Single-residue changes in an antibody Fv designed against a putative Se/S carrier protein-like domain

Target sequence: MCFYVSSVTNAMRGKAVLEQNRICSYISRSTDDTIKNGCGYCLLVTSDFEKAEALLRSVGIRIRGSKQMNDAL

Starting Fv: VH: QVQLQQSGPELVRPGVSVKISCKGSGYTFTNYDMHWVKQSHAESLEWIGVIMILFNLTNYNQKFKDKATMTVDISSSTAYLELARLTSEDSAIYYCARGGPNNDYIAYWGQGTLVTVSS VL: DIVMTQTPKFLLVSAGDKVTITCKASQSISDALTWYQQKPGQSPKLLIYYASTRAAGVPDRFTGSGYGTDFTFTISTVQAEDLAVYFCQQSHDFPGTFGGGTKVEIK

This is the structural model for those sequences.
């Protein structure tokens, strides 16, 4: 599951809070059709998607959208 | 009620260091990122860096990495900016600034600290 | 670094005029753009974040719009107390770069 965030700061904050809670995540920077022609930050989470989303919101991170990743995970 | 109180103006000679303080009050200090910004003149703002206090993560503008050191003292709710080996180019107003609820933008600014480096 | 090109540099207007300020980013910053007001002798003050969201207590004459690279800030009917320098800032990437500022003066 990819969680889209608006800034590098919140991508780093998101990764930190998930790691503190033993959830693996990766920061990806890519163009996506949900993020028009620009650099976007995706916080890529491989498991525990509902818990991960709740943790990200608990530290005030704005999630702009999410996308289920097929076989890249 | 959110207040960022900075230390007073500094008049110093070239080559010395200064350390500016910024005390945060009226909020939970660790929940918000602290930024530092340099204002050289009325139309020149430069981002120095950020401390993500809750996570003990820092990021510096590469331009300032050999000039500036940002630290915090959580027990006193105080952030610090140290400027090393000052030159006349370092003369400016320096602001601490706190992130908003999502930490995606700067929301509150300190009153600024004037640093004057005499030549 | 993402370059923020802010125009115009200076506006001299009458009370009641519409003010329009633009910021163009050198690459997409999505909606991670913020507008500040700095009145003479004061610190910057947050007006608008996420390109178009007004901060609490900010009058509705101040509006923002845009996404990606092109952003606009508007004062619909400028008032005497709006004399200030206005800045944009992107927070999409480090370093969080500012526009060069727009000085607004009222006749």

The target was a putative Se/S carrier protein-like domain-containing protein from Bacillota, possibly a single domain of it. Residues are numbered sequentially along each chain, not by an antibody scheme; binder residues are marked VH or VL, and unmarked residues belong to the target. All structures and binding effects described here were computed, and none is an experimental finding.

The site combined a helical face, running from V8 to Q20, with neighboring loops and strands, and it was rich in arginine. In the starting model, VH D33 paired with R13, VL D31 with R62 and R64, and VL D93 with R29. VH M52, VH F55 and VL F94 covered the helix, while CDR-H3 formed hydrogen bonds around N10. Each variant was compared with the template, the best design up to that point, which was initially the starting Fv.

1. VH L54→Y, in CDR-H2, left predicted binding essentially unchanged. The leucine only grazed Q20 on the target helix, and the tyrosine did the same, so the larger ring found no additional partner. Elsewhere, VL H92 gained a contact with G40, without evident benefit. The template was kept.

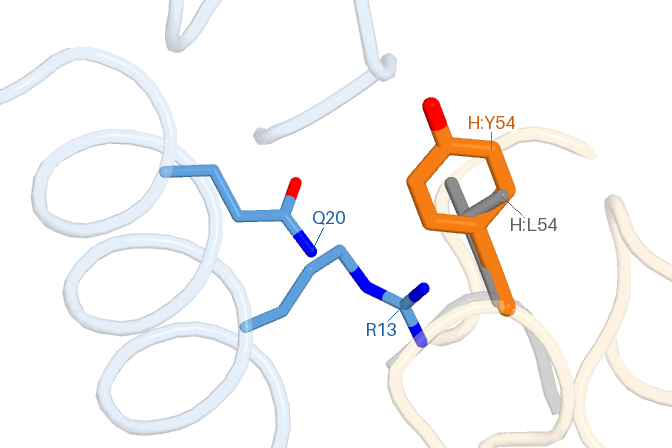
VH L54→Y near target R13 and Q20, with the old side chain in gray, the new one in orange and target residues in blue. These views use one predicted model apiece and draw its polar contacts as dashes; a bond that most other predictions lack is treated as absent in the text.

2. With VL D31→L, in CDR-L1, predicted binding was reduced. The aspartate had formed salt bridges with R62 and R64, whereas the leucine variant could not be placed reliably on the target. Leucine is similar in shape but carries no charge, which suggested that this basic patch needed a complementary partner. The aspartate was retained.

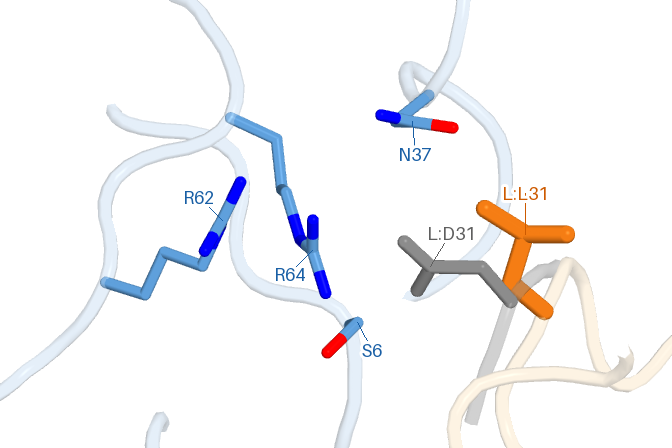
VL D31→L with target S6, N37, R62 and R64.

3. The CDR-H2 change VH N56→D was neutral in the calculation. Neither asparagine nor aspartate made a persistent contact with the target, although VL H92 again picked up G40. An added negative charge apparently offered little when no target arginine lay within reach, and the change was not adopted.

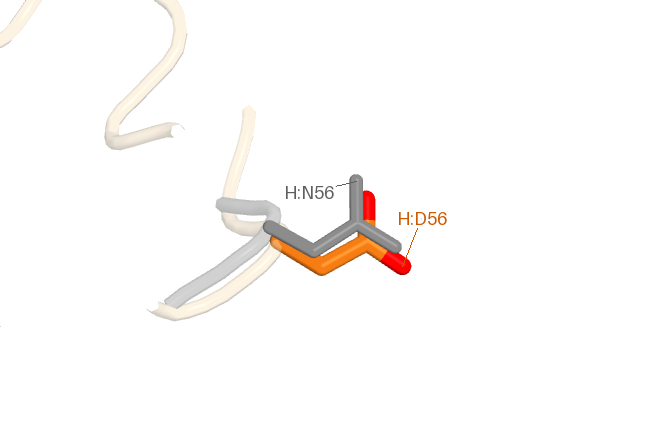
VH N56→D, with no target residue near enough to be drawn.

4. For VH D33→I, in CDR-H1, predicted binding was about the same as for the template. The salt bridge to R13 disappeared, and isoleucine made only marginal contact with T9 and R13. However, VH M52 now lay against R13, and VH D104 gained a hydrogen bond to S6. These additions may have offset the lost ion pair. The template stayed as it was.

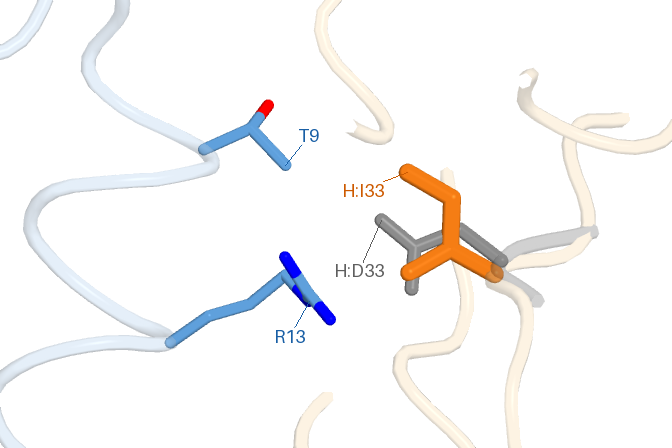
VH D33→I beside target T9 and R13.

5. VL S28→T, in CDR-L1, had no appreciable effect on predicted binding. The serine had no lasting target contact, while threonine, with its extra methyl group, rested against loop residue C39. This peripheral contact seemed too minor to matter, and the change was not carried forward.

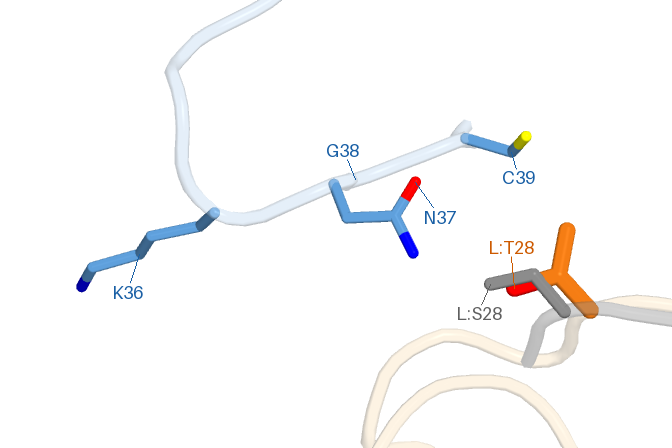
VL S28→T with target K36, N37, G38 and C39.

6. VL S30→A, also in CDR-L1, was neither favored nor disfavored by the calculation. Serine had brushed S6 and R64; alanine brushed C39 and R64, and the contact between VL H92 and G40 reappeared. The hydroxyl group therefore seemed to contribute little in this template, which was kept.

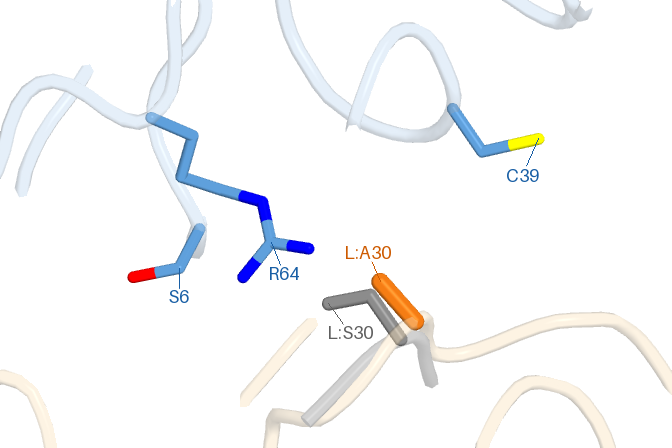
VL S30→A near target S6, C39 and R64.

7. VH D104→L, in CDR-H3, was predicted to destabilize the complex severely. The aspartate had hydrogen-bonded to S7 and N10 and lain closely against the latter. With leucine, no dependable binding arrangement emerged. A hydrocarbon side chain cannot accept hydrogen bonds and was probably ill suited to these polar surroundings. The change was discarded.

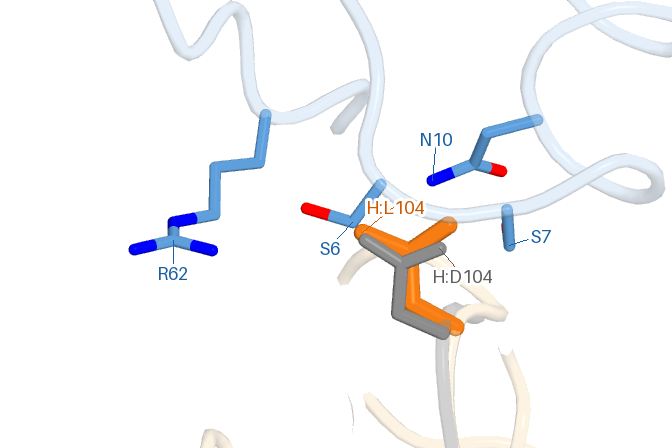
VH D104→L, overlaid on the template's pose, with target S6, S7, N10 and R62.

8. With VH D104→S, predicted binding was much weaker than for the template. The model gave no trustworthy placement, so it was unclear whether serine could preserve the aspartate's bonds to S7 and N10. Polarity alone was apparently insufficient, perhaps because serine is shorter and uncharged. The aspartate stayed.

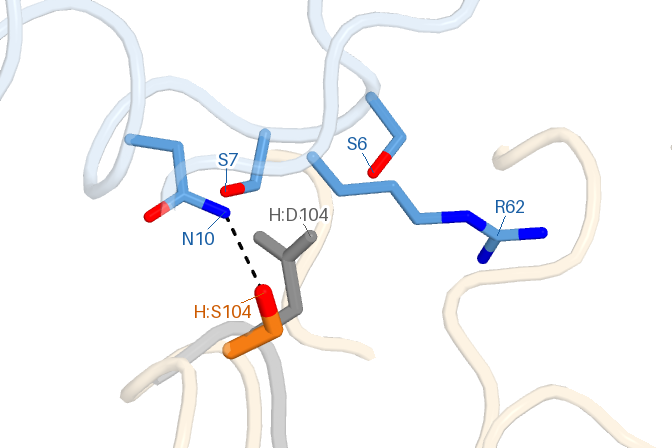
VH D104→S among target S6, S7, N10 and R62.

9. VH D33→Y was strongly disfavored by the calculation and was not kept. It removed the charge that paired with R13, and the complex could no longer be modelled with confidence. Because isoleucine had been tolerated here, loss of the salt bridge could not be the whole explanation. The aromatic ring may have been too bulky for the space beside the helix.

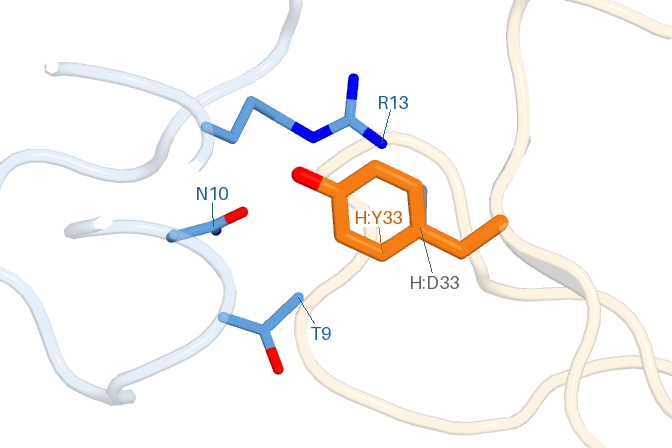
VH D33→Y, overlaid on the template's pose, with target T9, N10 and R13.

10. VH D33→Q greatly reduced predicted binding. The template's pairing with R13 gave way to an uncertain arrangement from which no contacts could be read. Together, the variants at this position suggested room for a compact side chain, such as aspartate or isoleucine, but not for the longer glutamine or tyrosine. The template was retained.

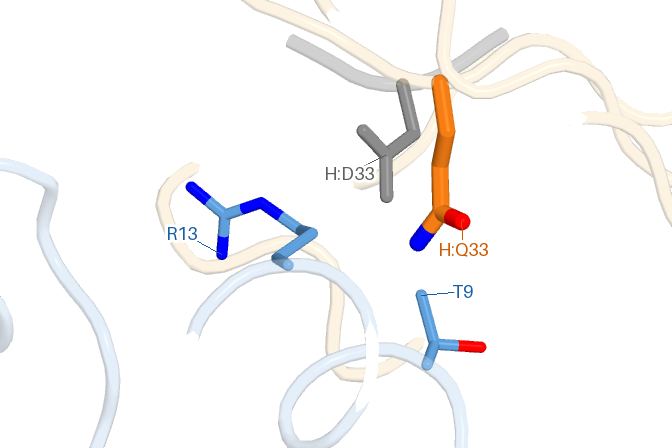
VH D33→Q beside target T9 and R13.

11. For VH D104→T, predicted binding was far weaker. Threonine offered a hydroxyl in place of the carboxylate that had engaged S7 and N10, but the variant had no well-defined position on the target. Leucine, serine and threonine all lack the charge and geometry of aspartate, either of which may have mattered at this polar spot near R62. The change was dropped.

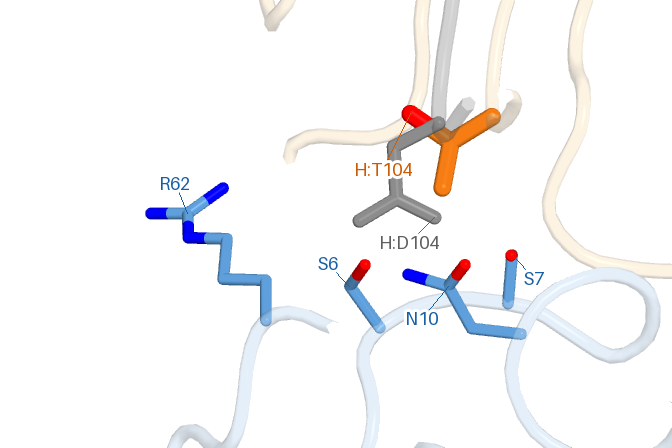
VH D104→T among target S6, S7, N10 and R62.

12. With VL A32→M, in CDR-L1, predicted binding was greatly improved. Alanine had scarcely reached S6, whereas methionine packed against both S6 and S7. Elsewhere, VH M52 gained contact with R13, VH N102 a hydrogen bond to the G60 backbone, and VH D104 a salt bridge with R62. VL D93 lost its packing against Y41 but kept the hydrogen bond. The long, flexible side chain probably filled unused space and helped to seat both chains. This variant became the template.

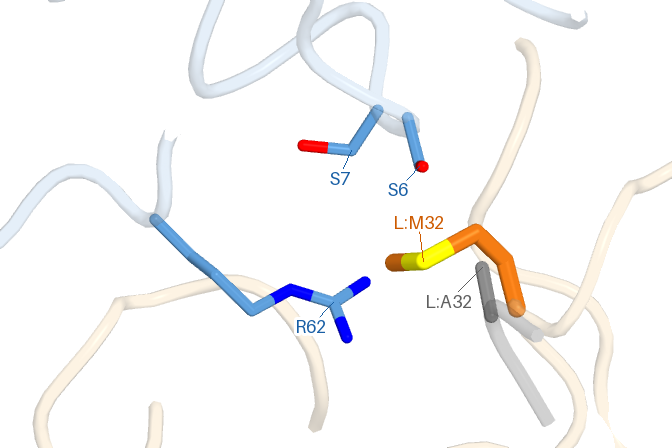
VL A32→M with target S6, S7 and R62.

13. VL Y50→W, in CDR-L2, was predicted to stabilize the complex further. Both rings lay against R62, and the broader indole may have offered the arginine a better surface. VL S30 gained a hydrogen bond to S6, and VL H92 bonded to the backbone of the same residue. VH D104, however, lost its hydrogen bonds to S7 and N10 and its salt bridge with R62. The contacts did not explain why these losses were tolerated at so sensitive a position. The change joined VL A32→M in the template.

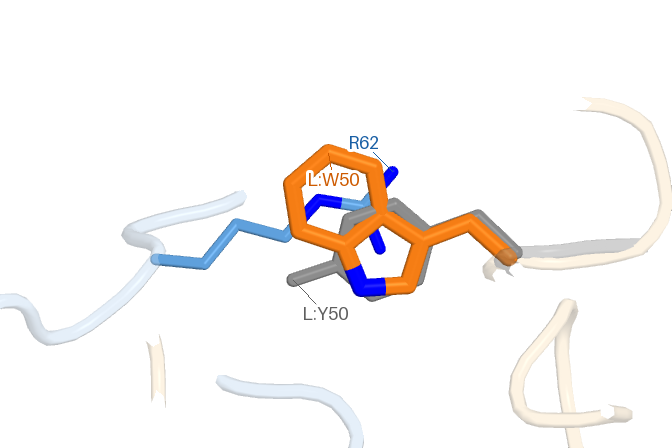
VL Y50→W beside target R62.

14. The CDR-L3 change VL D93→Y sharply reduced predicted binding relative to the new template. Aspartate had formed a salt bridge with R29 and a hydrogen bond to Y41. Tyrosine hydrogen-bonded to R29 and leaned against it, but the ion pair and the bond to Y41 were gone, as was the bond between VL S30 and S6. A neutral ring was apparently a poor substitute for the carboxylate, which was retained.

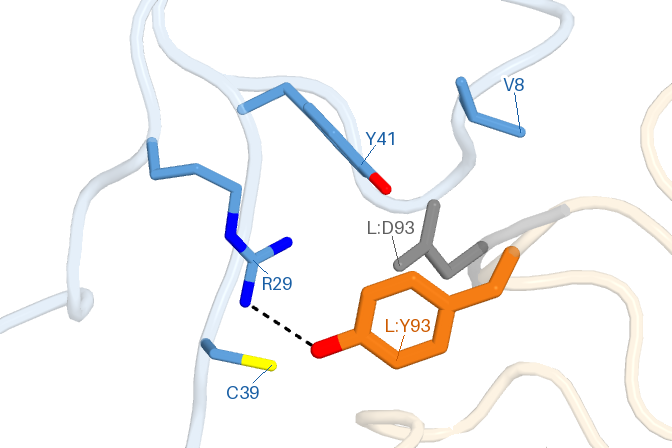
VL D93→Y with target V8, R29, C39 and Y41.

15. VH N102→R, in CDR-H3, was disfavored by the calculation. Like asparagine, arginine bonded through its own backbone to N10 and also hydrogen-bonded to the backbone of G60. It added packing against G60, while VH D104 regained its salt bridge with R62 and VL S28 met C39. These gains did not account for the result; one possible cost was placing a positive charge near R62. The change was not adopted.

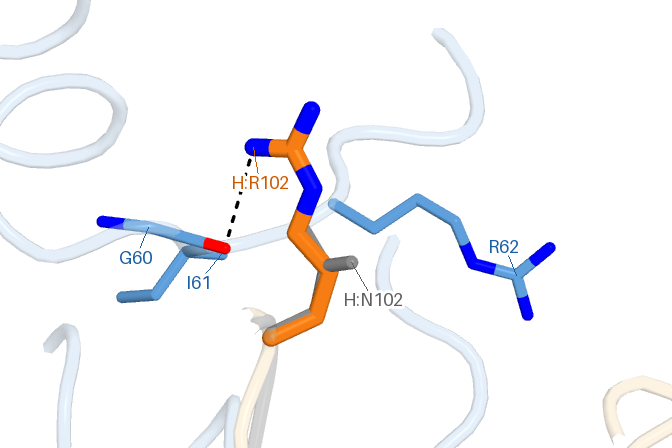
VH N102→R near target G60, I61 and R62.

16. After VH L57→I, in CDR-H2, predicted binding was effectively unchanged. Both isomers made only glancing contact with M12 and A16, so the position of the branch seemed unimportant at this edge of the interface. VL F94 lost its contact with T9 at no evident cost. The template was kept.

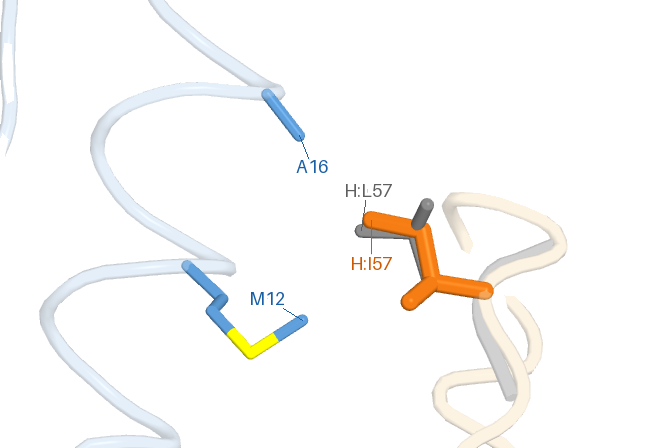
VH L57→I beside target M12 and A16.

The best design overall was variant 13, carrying VL A32→M/Y50→W with an unaltered VH. Its predicted binding was much stronger than that of the starting Fv, although its interface was modelled with only moderate confidence.

Final Fv: VH: QVQLQQSGPELVRPGVSVKISCKGSGYTFTNYDMHWVKQSHAESLEWIGVIMILFNLTNYNQKFKDKATMTVDISSSTAYLELARLTSEDSAIYYCARGGPNNDYIAYWGQGTLVTVSS VL: DIVMTQTPKFLLVSAGDKVTITCKASQSISDMLTWYQQKPGQSPKLLIYWASTRAAGVPDRFTGSGYGTDFTFTISTVQAEDLAVYFCQQSHDFPGTFGGGTKVEIK

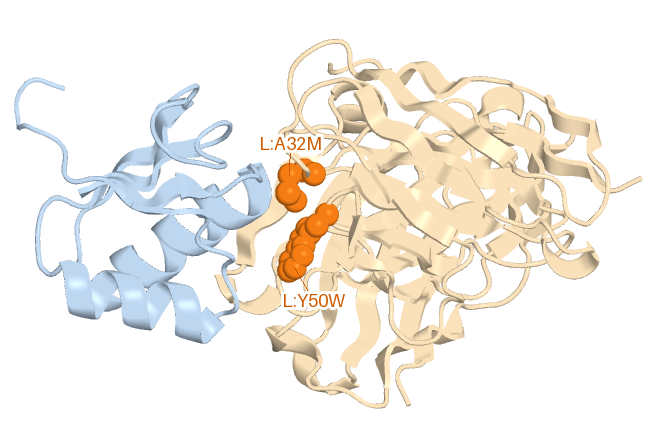
The final complex, with the target in pale blue, the binder in pale orange and the side chains of VL A32→M/Y50→W as orange spheres.

For this target, the predictions favored acidic side chains facing the arginines, particularly VL D31 opposite R62 and R64, and VL D93 opposite R29 and Y41. They also favored aspartate at VH 104, although its replacements were tested only in the starting Fv and its polar contacts were absent from the final model. VH 33, facing R13, appeared to need a compact side chain more than a charge. The gains came from larger packing groups on VL: methionine at position 32 against the S6 loop, and tryptophan at position 50 against R62.

The rest of the modelled interface rested on hydrophobic VH M52, VH F55 and VL F94 along the helix, VH N103 against R13, and hydrogen bonds from VH N102, VL S30 and VL H92. Of these, only VH N102 and VL S30 were varied. The changes tried at VH 54, 56 and 57 and at VL 28 and 30 made little difference. The calculations argued against the tested neutral replacements for VL D31, VL D93 and VH D104, against long or bulky side chains at VH 33, and against arginine at VH 102, beside an already basic surface.